Mutating an antibody Fv against a Streptomyces DUF5988 protein

The target is a DUF5988 family protein from Streptomyces: MGTPHRLTQSLLIALEGGPPEVPDTVRVQTAARPEKVAVAYYGRHEHYEFTGCHVPVQDGTAPLYRWTYSTKIAE

The starting binder is an antibody Fv, with VH and VL each numbered sequentially: VH: EVQLVESGGGLMRPGGSLKLSCAASGFTFRLYKMSWVRQTPEKRLEWVAYINPYETAAYYADTEKGRFTISRDNAKNTLYLQLSSLKIEDTAMYYCVRGPSDESGGLYWGQGTSVTVSS VL: DIKMTQSPSSMYASLGERVTFTCKASQDVYNFVSWFQQRPGKSPKTLIYRASTLADGVPSRFSGSGSGQDYSLTISSLEYEDMGVYFCLQTGDWSQTFGGGTKLELK

Every structure and binding outcome here comes from computational prediction, and none has been measured.

1. What's the binding verdict on VH Asn52→Gln with VL Tyr30→Val? Prediction: unfavorable, with weaker binding. In the starting design, VH Asn52 hydrogen-bonds to target Glu16, and VL Tyr30 rests against target Tyr42. A longer amide may misplace the bond, and valine lacks the ring's reach, but the mutant cannot be placed reliably enough to check either idea. The starting design remains the running best.

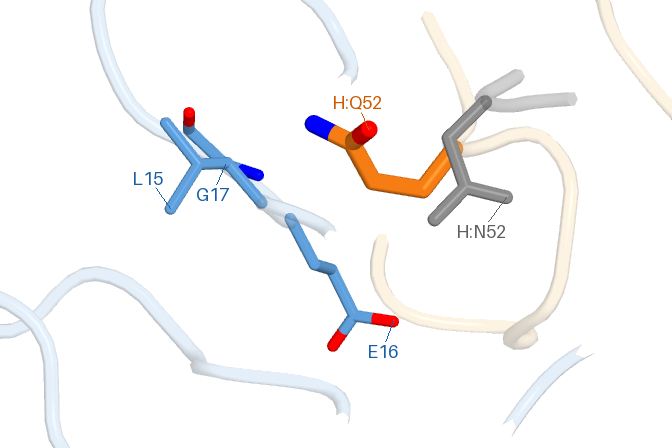
VH Asn52→Gln beside target Leu15, Glu16 and Gly17, with the old side chain gray, the new one orange and the target blue. Here and below, any dashes link polar atoms that lie close in one sampled model; the text goes by what most predictions agree on, which may be fewer bonds.

2. Is binding better after VH Arg30→Gly and VL Trp94→Arg, or not? Prediction: not better, about the same. Glycine gives up a hydrogen bond to the target's Val57 backbone. VL Arg94 still lies against target Gly18 and Trp67, adding contact with Pro19 and a bond to the Gly17 backbone. The effects may be small or may cancel. Neither mutation is kept.

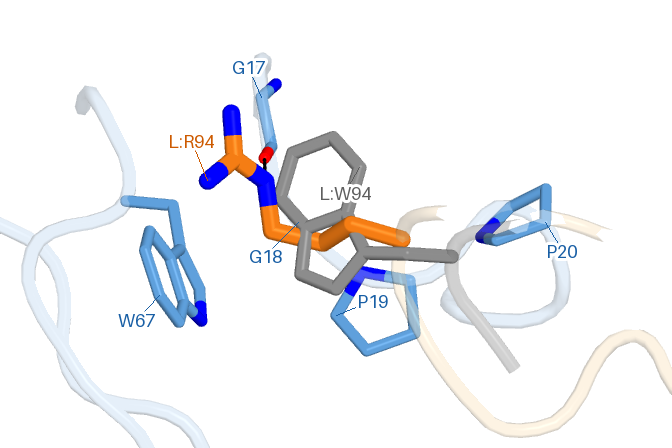
VL Trp94→Arg with target Gly17 to Pro20 and Trp67.

3. What do VH Pro53→Asn and VL Tyr30→Glu do to binding? Prediction: they impair it severely. The proline sits against target Asp24 and the tyrosine against target Tyr42, while their replacements yield no dependable complex. A loosened VH loop or a charge in place of an aromatic ring could be responsible. Both are discarded.

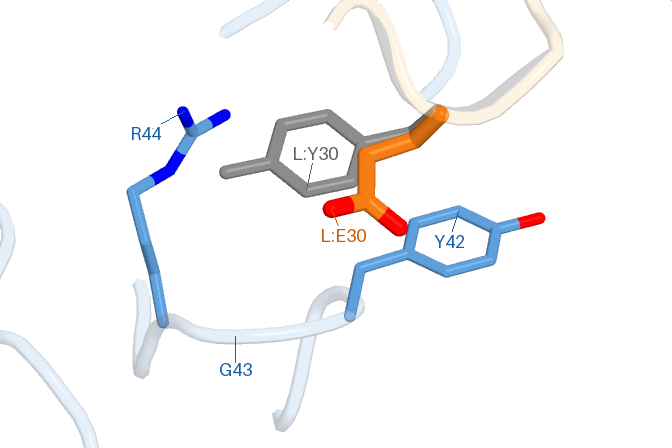
VL Tyr30→Glu, overlaid on the earlier pose, with target Tyr42, Gly43 and Arg44.

4. Does the mutant with VH Arg30→Thr and VL Gln96→Asp bind more tightly than the running best? Prediction: no, far less tightly. Its placement is uncertain, and it is dropped. Since mutant 2 tolerates losing VH Arg30, suspicion falls on VL position 96, where glutamine touches target Pro20. A carboxylate could be costly to bury beside that nonpolar ring.

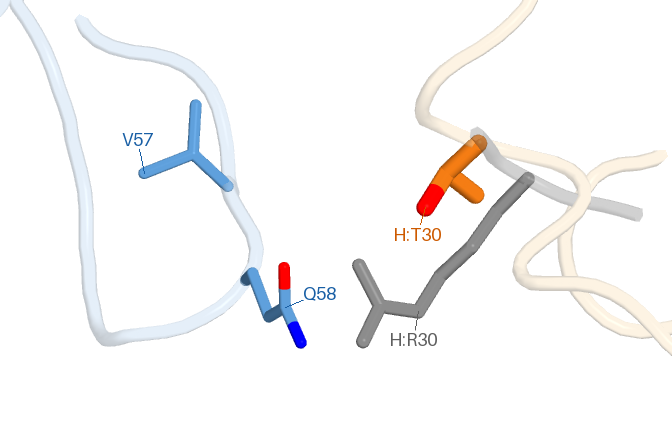
VH Arg30→Thr near target Val57 and Gln58.

5. What is the binding consequence of VH Lys33→Met? Prediction: decline, and a large one. The lysine forms a salt bridge with target Asp24, hydrogen-bonds to the backbone of Pro20 and Val22, and leans on Pro20. Methionine is similar in size but offers neither charge nor hydrogen-bond donors, so the amino group is probably what matters. No trustworthy pose emerges, and lysine stays.

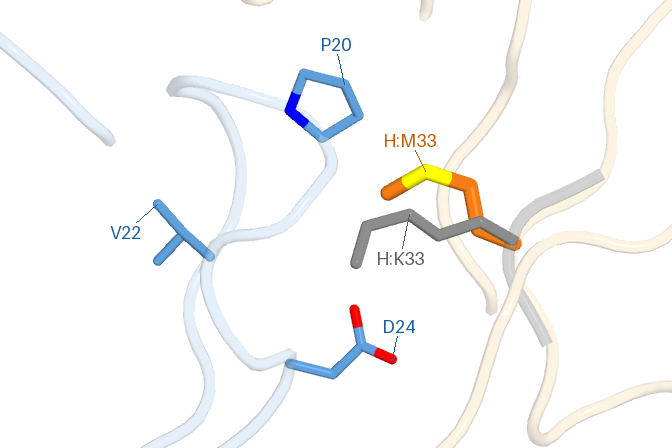
VH Lys33→Met, overlaid on the earlier pose, with target Pro20, Val22 and Asp24.

6. Is VL Thr91→Met expected to enhance or reduce affinity? Prediction: neither. Threonine hydrogen-bonds to target Glu21, whereas methionine simply nestles against Glu21 and Pro20. VL Tyr30 also shifts from target Tyr42 to Arg44. Added packing may offset the lost bond, and the running best is unchanged.

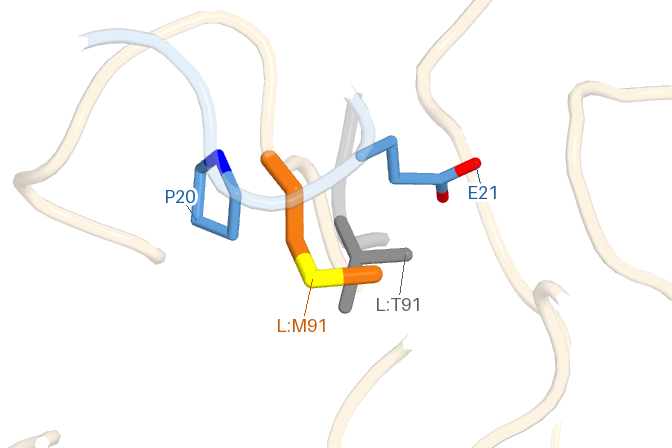
VL Thr91→Met beside target Pro20 and Glu21.

7. What's the verdict on VH Lys33→Glu with VH Tyr54→Lys? Prediction: unfavorable, with much weaker binding. The new contacts cannot be modelled with confidence, but glutamate would face the like charge of target Asp24. The mutant also loses the tyrosine that covers target Ala14, Val55 and Leu64 and bonds to the Asp24 backbone. Judging by mutant 5, losing VH Lys33 could suffice. Neither is retained.

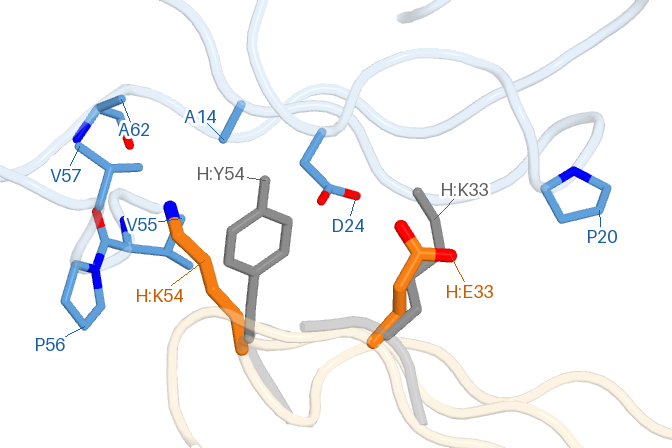
VH Lys33→Glu and Tyr54→Lys, overlaid on the earlier pose, with target residues including Ala14, Pro20, Asp24 and Val55.

8. Is binding better after VH Glu103→Thr and VL Gly92→Leu? Prediction: better, yes. Glycine only grazes the target, while leucine settles against target Tyr41 and Tyr42, its backbone hydrogen-bonding to Tyr41. VH position 103 goes from no consistent contact to brushing target Gln58. Elsewhere, VH Asn52 loses its bond to target Glu16, and VL Phe32 leaves target Tyr41. Leucine's packing is a plausible cause, though removing the glutamate may contribute. This mutant becomes the running best.

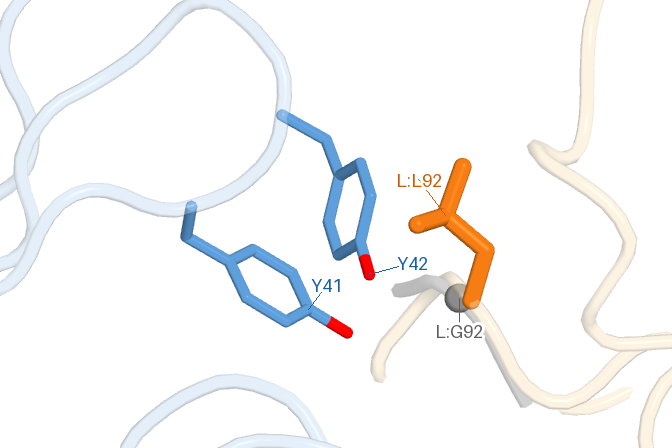
VL Gly92→Leu with target Tyr41 and Tyr42.

9. What do VH Tyr59→Lys and VL Trp94→Ser do to binding? Prediction: they leave it essentially unchanged. Lysine trades contact with target Gly17 for a hydrogen bond to its backbone. Serine merely skims the target loop, giving up tryptophan's Gly18 backbone bond and its packing against Gly18, Pro19 and Trp67. A large ring seems dispensable here, at least in this pairing. The running best stands.

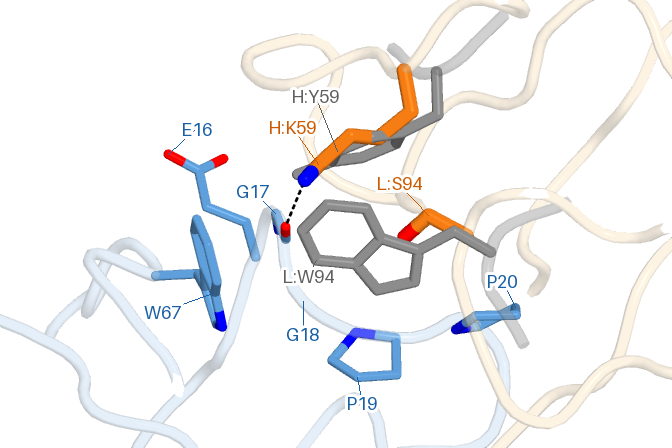
VL Trp94→Ser and VH Tyr59→Lys with target Glu16 to Pro20 and Trp67.

10. Does the mutant with VH Arg30→Trp and VL Thr91→Asn bind more tightly than the running best? Prediction: no, about as tightly. Tryptophan replaces the bond to the target's Val57 backbone with packing against Val57 and Gln58, and asparagine preserves the bond to target Glu21. Other contacts reshuffle: VH Thr56 reaches target Leu64, while VL Leu92 lets go of target Tyr41. Neither mutation goes forward.

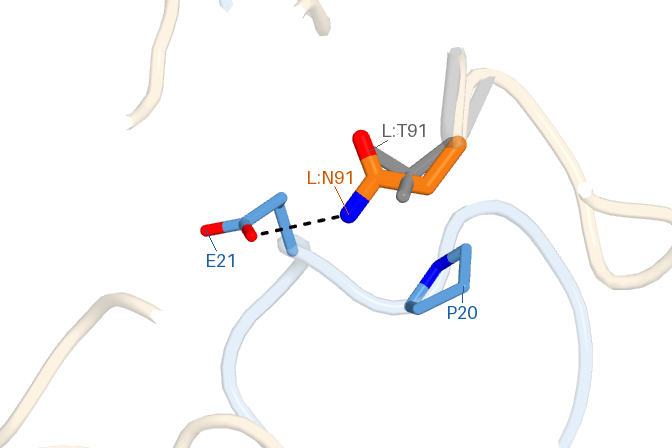
VL Thr91→Asn near target Pro20 and Glu21, with the earlier binder overlaid on the new pose.

11. How does binding respond to VH Leu31→His with VH Asp102→Ile? Prediction: decline. Histidine touches target Gln58 just as leucine does. The aspartate, despite the like charge of target Asp24, hydrogen-bonds to that residue's backbone and to the backbone and side chain of Thr25. Isoleucine only rests on target Pro23. Those missing bonds are the likelier cause, though VH Arg30 also loses its bond to target Val57. Both mutations are dropped.

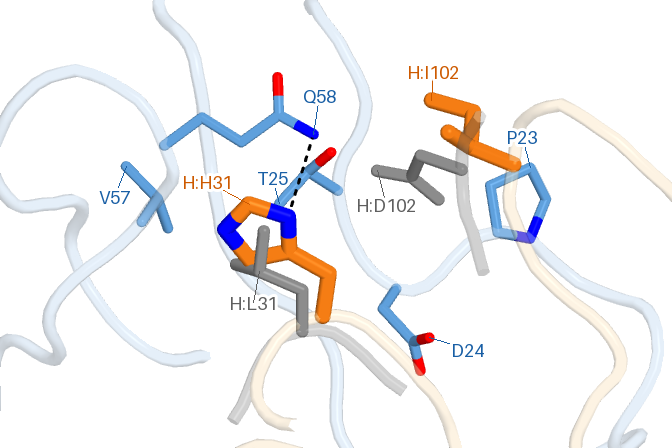
VH Asp102→Ile and Leu31→His with target Pro23 to Thr25, Val57 and Gln58.

12. Is VL Thr91→Ser expected to enhance or reduce affinity? Prediction: enhance it. Serine keeps the hydrogen bond to target Glu21 while shedding a methyl group. VL Phe32 regains target Tyr41, and VL Trp94 adds a bond to the target's Gly17 backbone. The smaller residue may let its neighbors settle, which fits the lack of gain in mutants carrying methionine or asparagine here. Serine joins the running best.

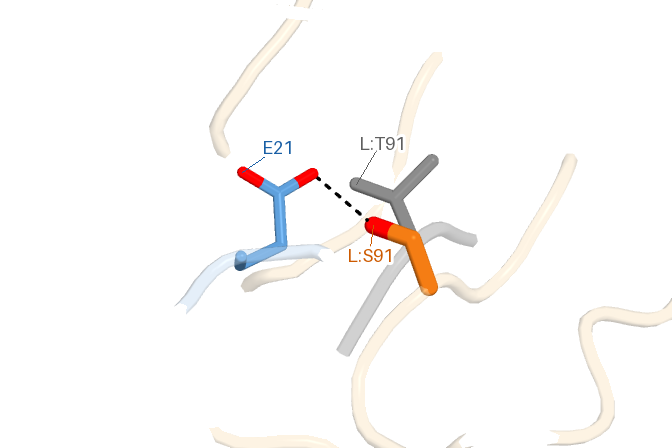
VL Thr91→Ser beside target Glu21.

13. What's the binding verdict on VH Lys33→Leu with VH Ala57→Arg? Prediction: strongly unfavorable. Alanine lies against target Glu16, so arginine might in principle pair with that acid, but no convincing complex forms. Leucine, like methionine, cannot supply lysine's salt bridge or backbone bonds, which probably masks whatever arginine does. The pair is set aside.

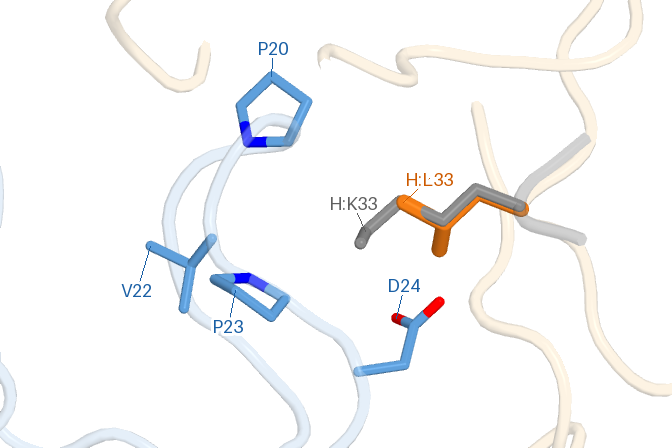
VH Lys33→Leu, overlaid on the earlier pose, with target Pro20 and Val22 to Asp24.

14. Is binding better after VH Tyr59→Trp and VL Leu92→Arg, or not? Prediction: not better, but worse. Tryptophan still meets target Gly17 but loses tyrosine's bond to its backbone. Arginine stays against target Tyr41, without leucine's backbone bond, and brings positive charge close to target Arg44, whose salt bridge with VL Asp93 disappears. Repulsion is a reasonable suspect, although the mutations are not tested separately. Neither is kept.

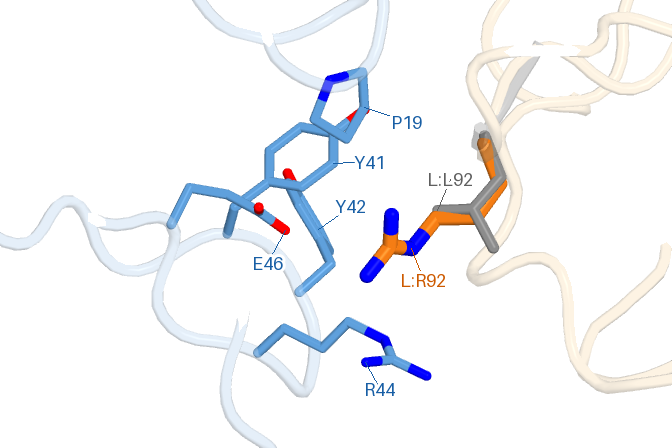
VL Leu92→Arg with target Pro19, Tyr41, Tyr42, Arg44 and Glu46.

15. What do VH Tyr54→Phe and VL Trp94→Arg do to binding? Prediction: they make no real difference. Phenylalanine still covers target Ala14, Asp24 and Val55, though the Leu64 contact and the Asp24 backbone bond go, suggesting that the ring matters more than its hydroxyl. Arginine keeps tryptophan's bond to target Gly17 and its packing against Gly18 and Trp67, but not the Gly18 bond. The running best holds.

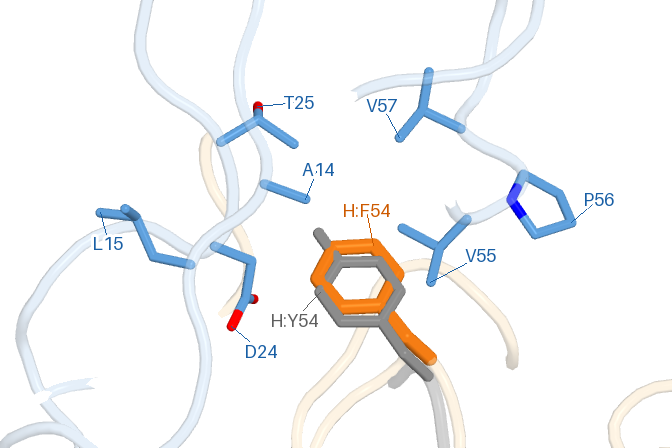
VH Tyr54→Phe with target residues including Ala14, Asp24 and Val55.

16. Does the VH Ser101→Ile mutant bind more tightly than the running best? Prediction: no, far less tightly. Direct contacts don't explain this, since serine hardly reaches target Asp24 and isoleucine hardly reaches target Glu21. However, neighboring VH Asp102 loses its backbone bond and packing with target Asp24, and VH Tyr50 its bond to target Gly18. The bulky, branched side chain may distort its loop. Serine stays.

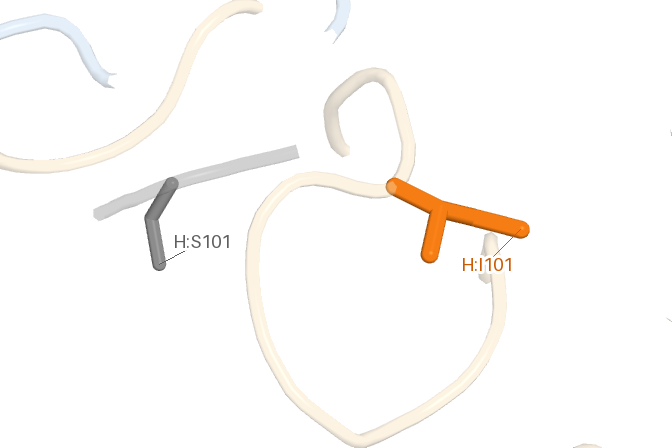
VH Ser101→Ile, with the earlier binder overlaid on the new pose and no target residue near enough to draw.

17. What is the binding consequence of VL Arg50→Leu with VL Trp94→His? Prediction: improvement. Leucine exchanges arginine's hydrogen bond to target Tyr42 for packing against Tyr42 and Glu21. Histidine fits against target Gly17, Gly18 and Trp67 and keeps the Gly18 backbone bond. Nearby, VL Asn31 meets target Tyr42 as VL Tyr30 moves to target Arg44 and Lys72, though VL Leu92 loses its bond to target Tyr41. A snugger VL fit may explain the gain, but neither mutation can be credited alone. Both are kept.

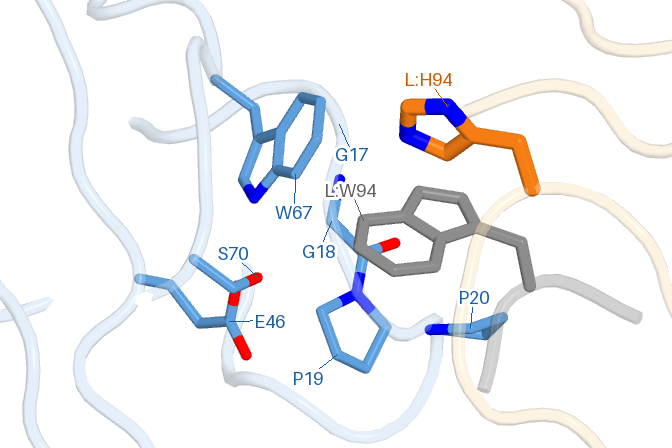
VL Trp94→His with target residues including Gly17 to Pro20 and Trp67.

The best design overall is mutant 17, predicted to bind far better than the start. It carries VH Glu103→Thr and VL Arg50→Leu, Thr91→Ser, Gly92→Leu and Trp94→His: VH: EVQLVESGGGLMRPGGSLKLSCAASGFTFRLYKMSWVRQTPEKRLEWVAYINPYETAAYYADTEKGRFTISRDNAKNTLYLQLSSLKIEDTAMYYCVRGPSDTSGGLYWGQGTSVTVSS VL: DIKMTQSPSSMYASLGERVTFTCKASQDVYNFVSWFQQRPGKSPKTLIYLASTLADGVPSRFSGSGSGQDYSLTISSLEYEDMGVYFCLQSLDHSQTFGGGTKLELK

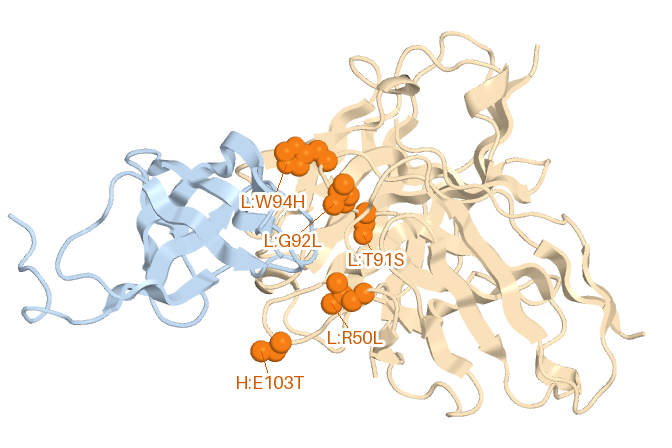
The final complex, with the target pale blue, the binder pale orange and the mutated side chains as orange spheres.

What does this target want from a binder? The predictions favor polar anchors for its Pro20 to Thr25 stretch: above all lysine at VH 33, and probably the hydrogen-bonding aspartate at VH 102, with a small serine beside it at VH 101. They also point to an aromatic ring at VH 54, over target Ala14 and Val55.

On VL, they favor a small hydroxyl side chain at position 91, near target Glu21. With less certainty, because the mutations come in pairs, they favor leucines at VL 50 and 92 around the target's Tyr41 to Arg44 patch. VL 94 accepts varied side chains, including the final histidine, and VH 30 also appears permissive.

The predictions argue against replacing VH Lys33 or putting branched bulk at VH 101. More tentatively, they discourage an acid at VL 96 beside target Pro20, a positive charge at VL 92 beside target Arg44, and removing the ring of VL Tyr30.